Shaping a nanobody against an XRE-family regulator

A surface that mixes charged side chains with hydrophobic ones poses a chemical problem: a binder must cover the greasy parts without stripping polar groups of water and leaving them unpaired. Here that surface is formed by helices and loops of a transcriptional regulator with an XRE-family helix-turn-helix domain, from Actinomycetes. All structures and effects below are a model's predictions, plausible but untested by experiment.

Target sequence: MTDGNRTGSALQEQAVQHLCRVLRSARETRGLTQAQIAESAGMTRNHYQLLEAGRSATGDLANPRLSTICALANVLELPLGDLLA

Starting nanobody: QVQLQESGGGLVQAGGSLRLSCAASGTFTRPLGSGWYRQAPGKERELVAGIGYKGRTNYADSVKGRFTISRDNAKNTVYLQMNSLKPEDTAVYYCAVLAMLRDRAEPGGHYWGQGTQVTVSS

Structure prediction before any mutation:
Amino acid sequence: MTDGNRTGSALQEQAVQHLCRVLRSARETRGLTQAQIAESAGMTRNHYQLLEAGRSATGDLANPRLSTICALANVLELPLGDLLA
Amino acid sequence: QVQLQESGGGLVQAGGSLRLSCAASGTFTRPLGSGWYRQAPGKERELVAGIGYKGRTNYADSVKGRFTISRDNAKNTVYLQMNSLKPEDTAVYYCAVLAMLRDRAEPGGHYWGQGTQVTVSS
Repeated sequence: MTDGNRTGSALQEQAVQHLCRVLRSARETRGLTQAQIAESAGMTRNHYQLLEAGRSATGDLANPRLSTICALANVLELPLGDLLA
Repeated sequence: QVQLQESGGGLVQAGGSLRLSCAASGTFTRPLGSGWYRQAPGKERELVAGIGYKGRTNYADSVKGRFTISRDNAKNTVYLQMNSLKPEDTAVYYCAVLAMLRDRAEPGGHYWGQGTQVTVSS
């Protein structure tokens, strides 16, 4: 917000809230478990669980790599753009 | 707003078949995925079957080989064909749909139908 480590954080917060909502909704609509998504996307269940909660391992706002977002779009069979906005 | 209209439930003898339908309507661009859940009295709601945007399906172990989920994108309708029904399949069946709203300023969501009763007599 006010220092050099927080550039773009408002838009990031909006994107993370959207991502979390869509990830959870898509998984639950199809009745998949977090473990099933994580395995298919090549990540740990703990990592996926944190991401679905909007958090990083350090408790900060989630900041997944683009490759992670693409893997999740593929696993959940969603258009990539729908995960972001 | 997304509205889901479930139909096709009813009373059927064990060994029989039913086909459930769930038609989605409302202010959304397209459904992105769908599922059927069920809830028997005194039990928690459980997954029966799911289908993704590209058509990949998943099933609960208890219904594999007997139930088939499918969809008709032109009608925004998802189906559950239930064959070889057993008394333990008795439950209220709920349709779930992931839909993106027509106004992309609003995020898409997970929407539920009102449920349809399926009763399988022995």

Numbering is sequential along each chain, with no antibody scheme. Replacements are always in the binder, whose recognition loops are CDR1, CDR2 and CDR3. Each round is compared with the reference, the best design so far.

What does T29F/Y53R/K54L do to the starting design? Binder T29 in CDR1 has no steady contact. In CDR2, Y53 lies against target E77 and P79, and K54 touches E77 and hydrogen-bonds to it through its backbone. The variant ranks better and becomes the reference. F29 remains uninvolved, L54 keeps the lysine's contacts, and R53 adds hydrogen bonds with E77. These may help, though the replacements are not tested separately.

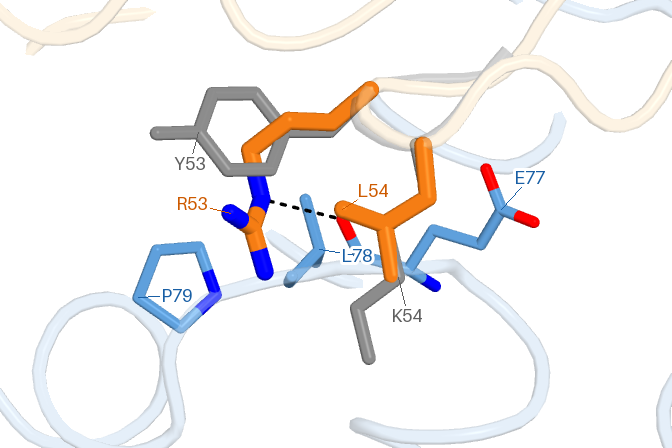
Y53R/K54L beside target E77, L78 and P79, with old side chains gray, new ones orange and target residues blue. Dashes in these pictures mark polar contacts in a single prediction; a bond that most other predictions lack is treated as absent in the text.

How do the phenylalanines of S34F/R104F fare? S34 in CDR1 grazes target T29 and R30, while R104 in CDR3 only brushes target A85 in this reference. The pair ranks far worse. The model cannot place the binder reliably, so there are no new contacts to read. A ring may be too large at 34, but either replacement could be responsible.

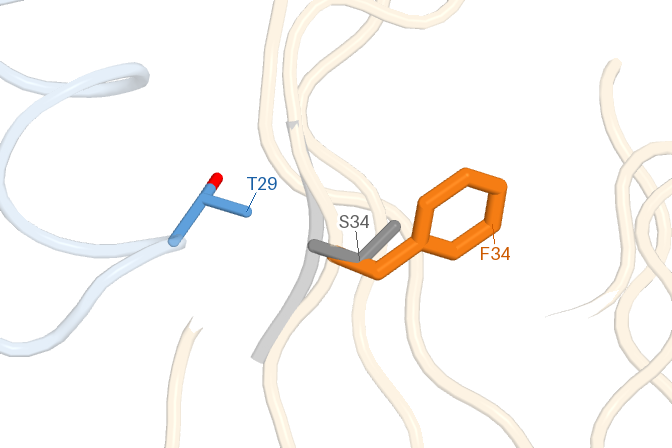
S34F near target T29, overlaid on the reference pose.

What about S34R/G55A? S34 sits at the edge of target T29 and R30, and G55 in CDR2 makes a backbone hydrogen bond to target E77. The calculation strongly disfavors this variant and finds no dependable binding arrangement. Arginine could crowd the site and repel target R30, or alanine could disturb a backbone shape that suits glycine.

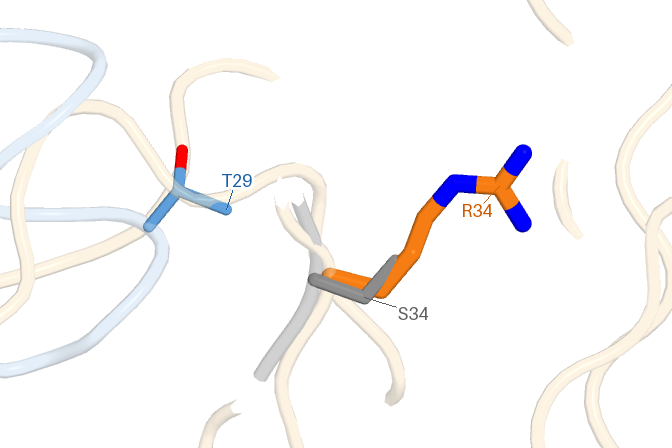
S34R near target T29, overlaid on the reference pose.

Does R104Y alone matter? The arginine has just its faint contact with target A85. The variant ranks worse. Y104 finds no steady partner, and the contacts explain little. Losing a positive charge near the acidic target D82 is one possible cost.

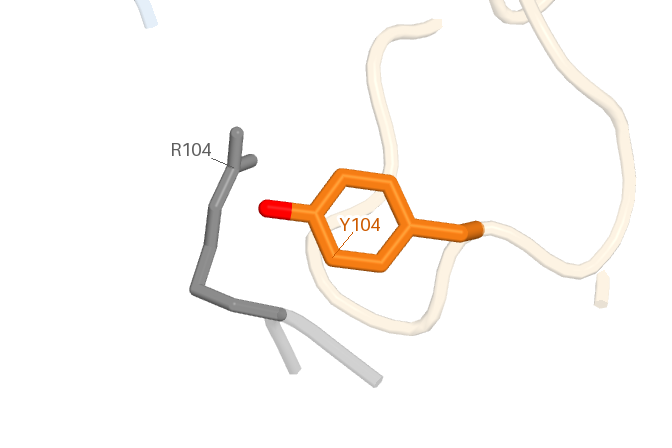
R104Y, with the old binder overlaid on the new pose and no target residue close enough to draw.

What follows from G33Y/P107V? G33 in CDR1 lightly touches target T29, and P107 in CDR3 rests against target R21. The result ranks far worse, with the binder's position uncertain. Tyrosine adds much bulk and valine removes proline's backbone restraint, so either could upset a loop.

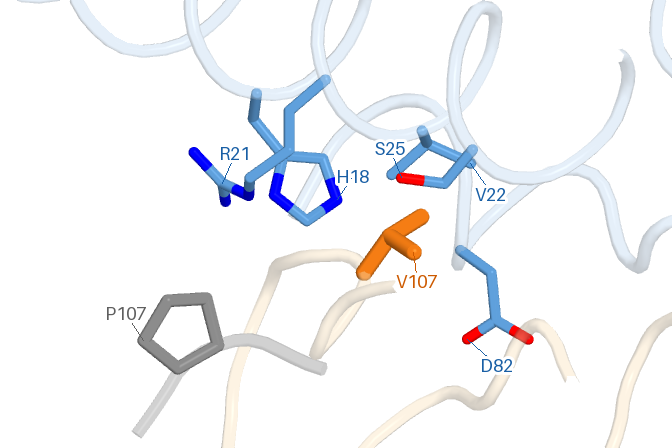
P107V with target H18, R21, V22, S25 and D82, overlaid on the reference pose.

How does the site respond to G52N/L98K? G52 in CDR2 skims target R30 and E77, while L98 in CDR3 covers S25, A26 and T29 on a target helix. This pair is heavily disfavored, and no trustworthy complex emerges. Burying lysine's charge against those small, neutral residues would probably be costly, although the asparagine may contribute.

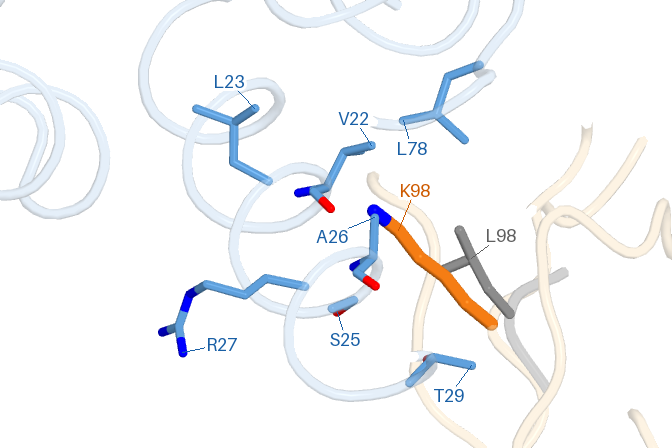
L98K near target S25, A26, T29 and their neighbors, overlaid on the reference pose.

Is L98V, which keeps the hydrophobic character, any different? Again the leucine over target S25, A26 and T29 is replaced. It too ranks far worse. V98 touches the same residues, so the contacts do not explain the drop. Leucine's longer reach and different branching probably fill the space more fully.

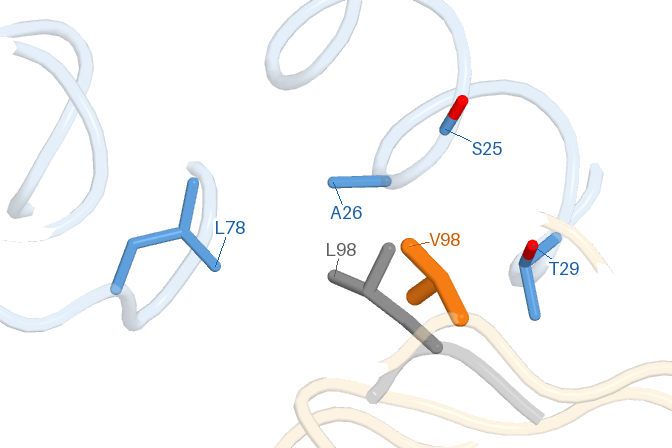
L98V against target S25, A26, T29 and L78.

What happens with G50N/R104A/G108D? G50 in CDR2 just reaches target R30, R104 brushes target A85, and G108 in CDR3 has no lasting contact. The calculation ranks this far worse and settles on no clear placement. With charge altered and side chains added at two glycines, the cause cannot be isolated.

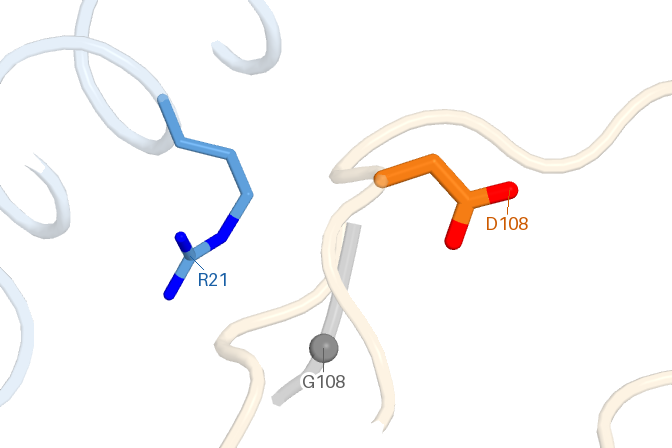
G108D near target R21, overlaid on the reference pose.

And G50Q by itself? The glycine makes only glancing contact with target R30. The variant is strongly disfavored, again without a reliable complex. Because this replacement comes alone, it suggests that position 50 has little room, which could also account for the previous round.

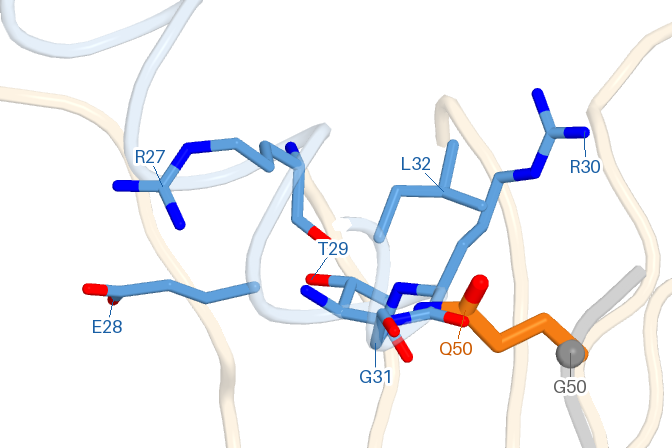
G50Q beside target residues R27 through L32, overlaid on the reference pose.

Where does L32Q/L54A/P107E lead? Binder L32 in CDR1 lies against target L78 and P79, L54 against target E77, and P107 against target R21. It ranks worse. Yet Q32 gains a hydrogen bond to target D82, E107 forms a salt bridge with R21, and A54 keeps its contacts. Meanwhile position 32 loses P79, and binder R53 loses its bond to the E77 backbone. Exposed polar pairs compete with water and may not repay the lost hydrophobic fit.

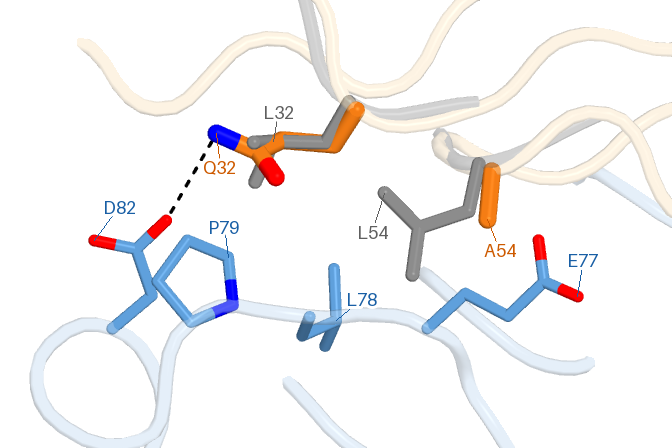
L32Q/L54A with target E77, L78, P79 and D82.

What comes of G35I/G108H? G35 in CDR1 grazes target T29, and G108 has no steady partner. The variant ranks far worse, and its docking is unresolved. A branched side chain at 35 may hold the binder away from the helix, though histidine could also interfere.

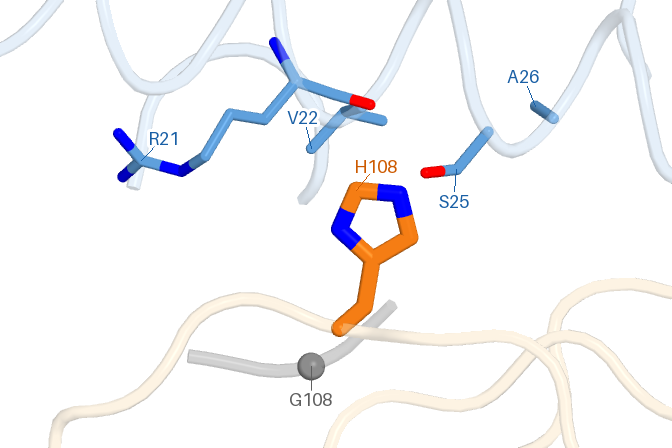
G108H near target R21, V22, S25 and A26.

How is G55F/A96V/L98G received? G55 hydrogen-bonds through its backbone to target E77, A96 in CDR3 skims target T29, and L98 covers the helix. The calculation disfavors it strongly and offers no credible placement. Removing the leucine side chain fits the earlier losses at 98, but the other replacements add bulk that may also count.

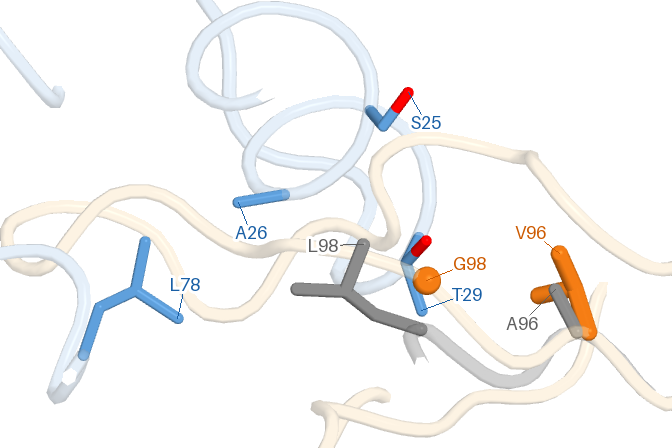
L98G/A96V near target S25, A26, T29 and L78, overlaid on the reference pose.

What is the effect of S34A/H110T? S34 grazes target T29 and R30. H110 in CDR3 lies against target S25 and E28, hydrogen-bonding to the S25 backbone. This variant is favored and becomes the reference. A34 keeps the light contacts, T110 touches and hydrogen-bonds to target T29, and binder M100 now meets target V22. Compact side chains may let the binder settle closer, with the credit unassigned between them.

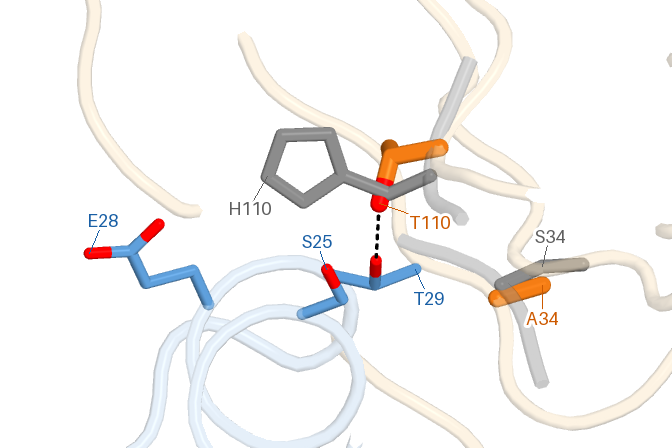
H110T/S34A with target S25, E28 and T29.

What does G33D change? The glycine now makes faint contact with target T29 and R30. The variant ranks better and is carried forward. D33 lies against target R30 and forms a salt bridge with it, while binder N58 gains a hydrogen bond to the same arginine. Some contacts elsewhere lapse, but pairing a short acid with this positive charge is the likely benefit.

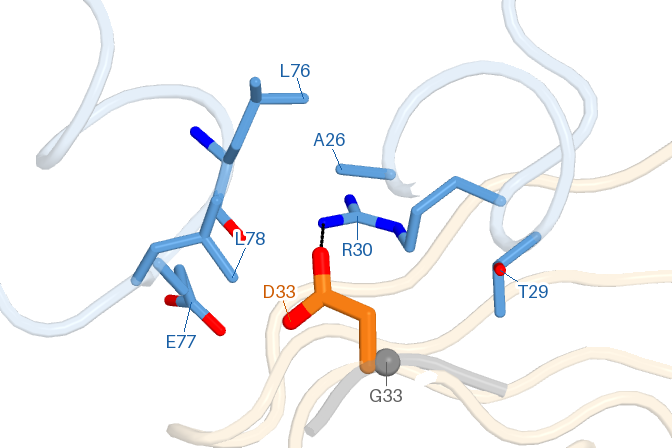
G33D with target A26, T29, R30, L76, E77 and L78.

How does D33G/M100R/G108A compare? D33 holds the salt bridge to target R30, M100 in CDR3 touches target V22 and D82, and G108 has no steady contact. The ranking is about level, so the reference stays. The bridge to R30 disappears, but R100 forms one with target D82 and hydrogen-bonds to the backbone of target A85. A108 brushes target V22 and S25. Gains in CDR3 plausibly offset the loss in CDR1.

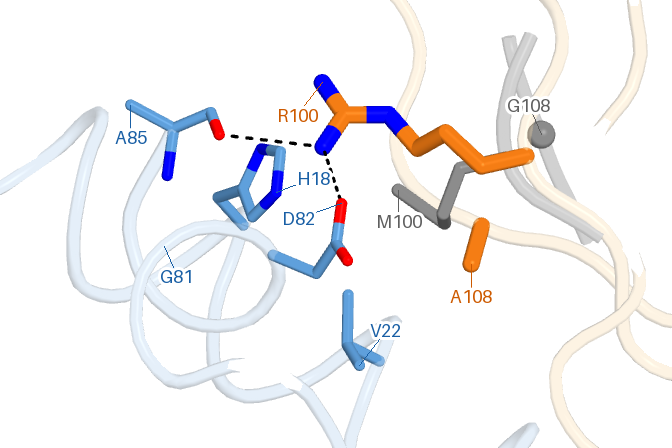
M100R/G108A with target H18, V22, G81, D82 and A85.

What about M100R/G108A/G109S, with D33 left in place? M100 again starts against target V22 and D82, G108 is free, and G109 skims target S25. This ranks better and becomes the reference. R100 engages D82 and A85 as before, A108 and S109 touch the helix lightly, and binder P107 lies against target H18 and R21. Having salt bridges from both 33 and 100 probably helps, although the alanine and serine may share the credit.

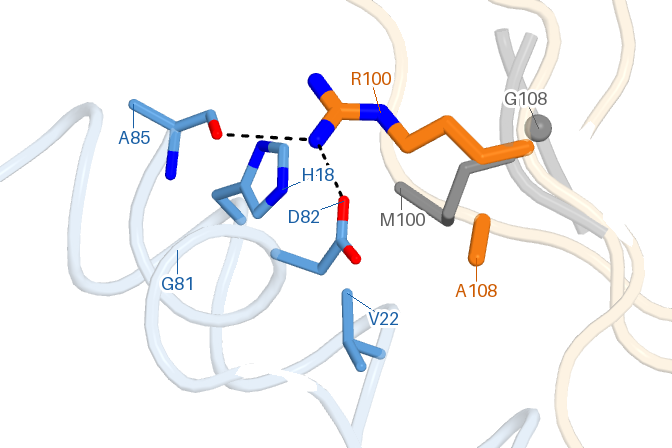
M100R/G108A in this round's variant, with target H18, V22, G81, D82 and A85.

What results from L32V/D33E/G52T? Binder L32 rests on target L78 and P79, D33 pairs with target R30, and G52 grazes R30 and E77. The variant ranks far worse, with no convincing bound arrangement. Valine and glutamate preserve chemical character but alter reach, and threonine adds bulk, so any of them could spoil a close fit.

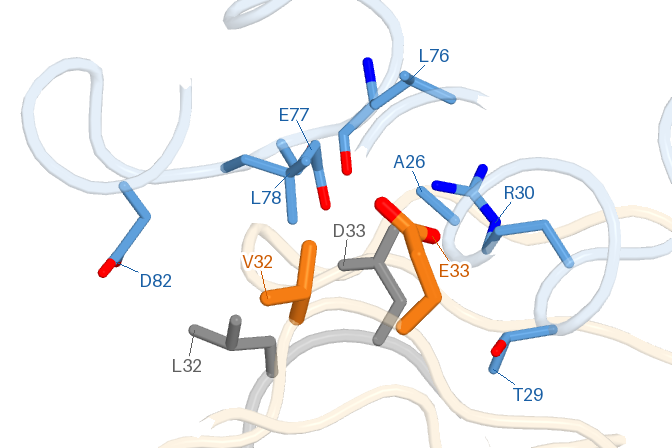
D33E/L32V near target R30, L78 and their neighbors, overlaid on the reference pose.

How does P31I/R53Y/R100L turn out? P31 in CDR1 has no steady contact. R53 touches target P79 and hydrogen-bonds to the E77 backbone, while R100 engages target D82 and A85. The calculation strongly disfavors the combination. I31 stays out of contact, Y53 keeps only P79, and L100 scarcely reaches D82. Losing both arginines' polar bonds is the likely cost, though the proline may also have shaped CDR1.

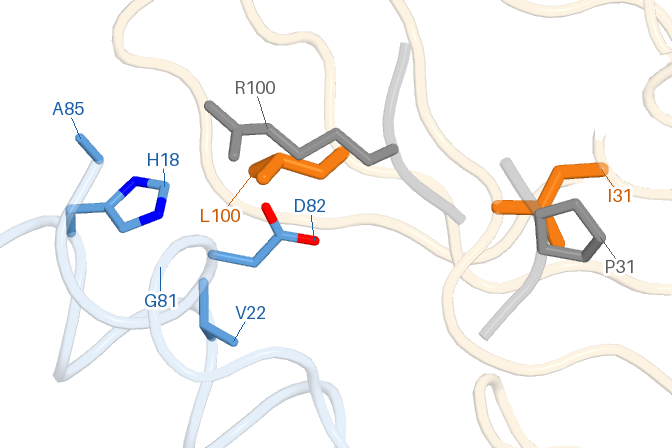
R100L/P31I with target H18, V22, G81, D82 and A85.

The best design overall carries T29F/G33D/S34A/Y53R/K54L/M100R/G108A/G109S/H110T. It ranks far better than the start, and its interface is predicted with confidence.

Final nanobody: QVQLQESGGGLVQAGGSLRLSCAASGTFFRPLDAGWYRQAPGKERELVAGIGRLGRTNYADSVKGRFTISRDNAKNTVYLQMNSLKPEDTAVYYCAVLARLRDRAEPASTYWGQGTQVTVSS

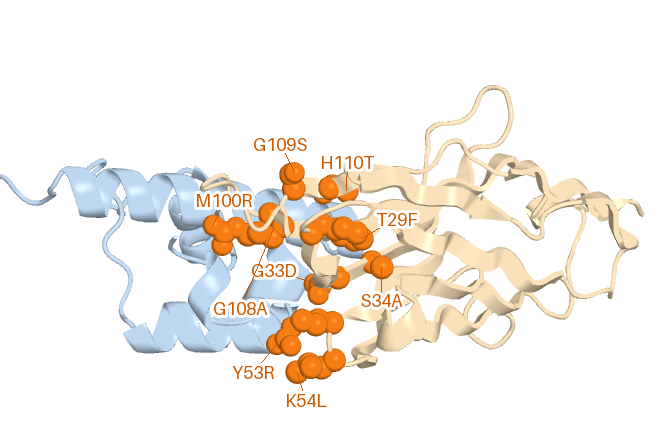
The final complex, target pale blue and binder pale orange, with side chains that differ from the start as orange spheres.

For this target, the predictions favor a fitted hydrophobic center with complementary charges around it. Binder position 98 wants leucine over target S25, A26 and T29, and the favored designs keep leucine at 32 against target L78 and P79. Aspartate at 33 pairs with target R30, while arginines at binder 30 and 100 meet target D82. CDR2 holds target E77 largely through backbone hydrogen bonds, supported by arginines at 53 and 56. Threonine at 110 supplies compact hydrogen bonding to the helix, and proline at 107 covers target H18 and R21.

The predictions argue against shortening L98, putting a sizable side chain at 50, or placing tyrosine at 104. Less certainly, since those replacements come in groups, they discourage bulk at 33, 34, 35, 52 and 55, and trading hydrophobic contact at 32 and 107 for polar bonds.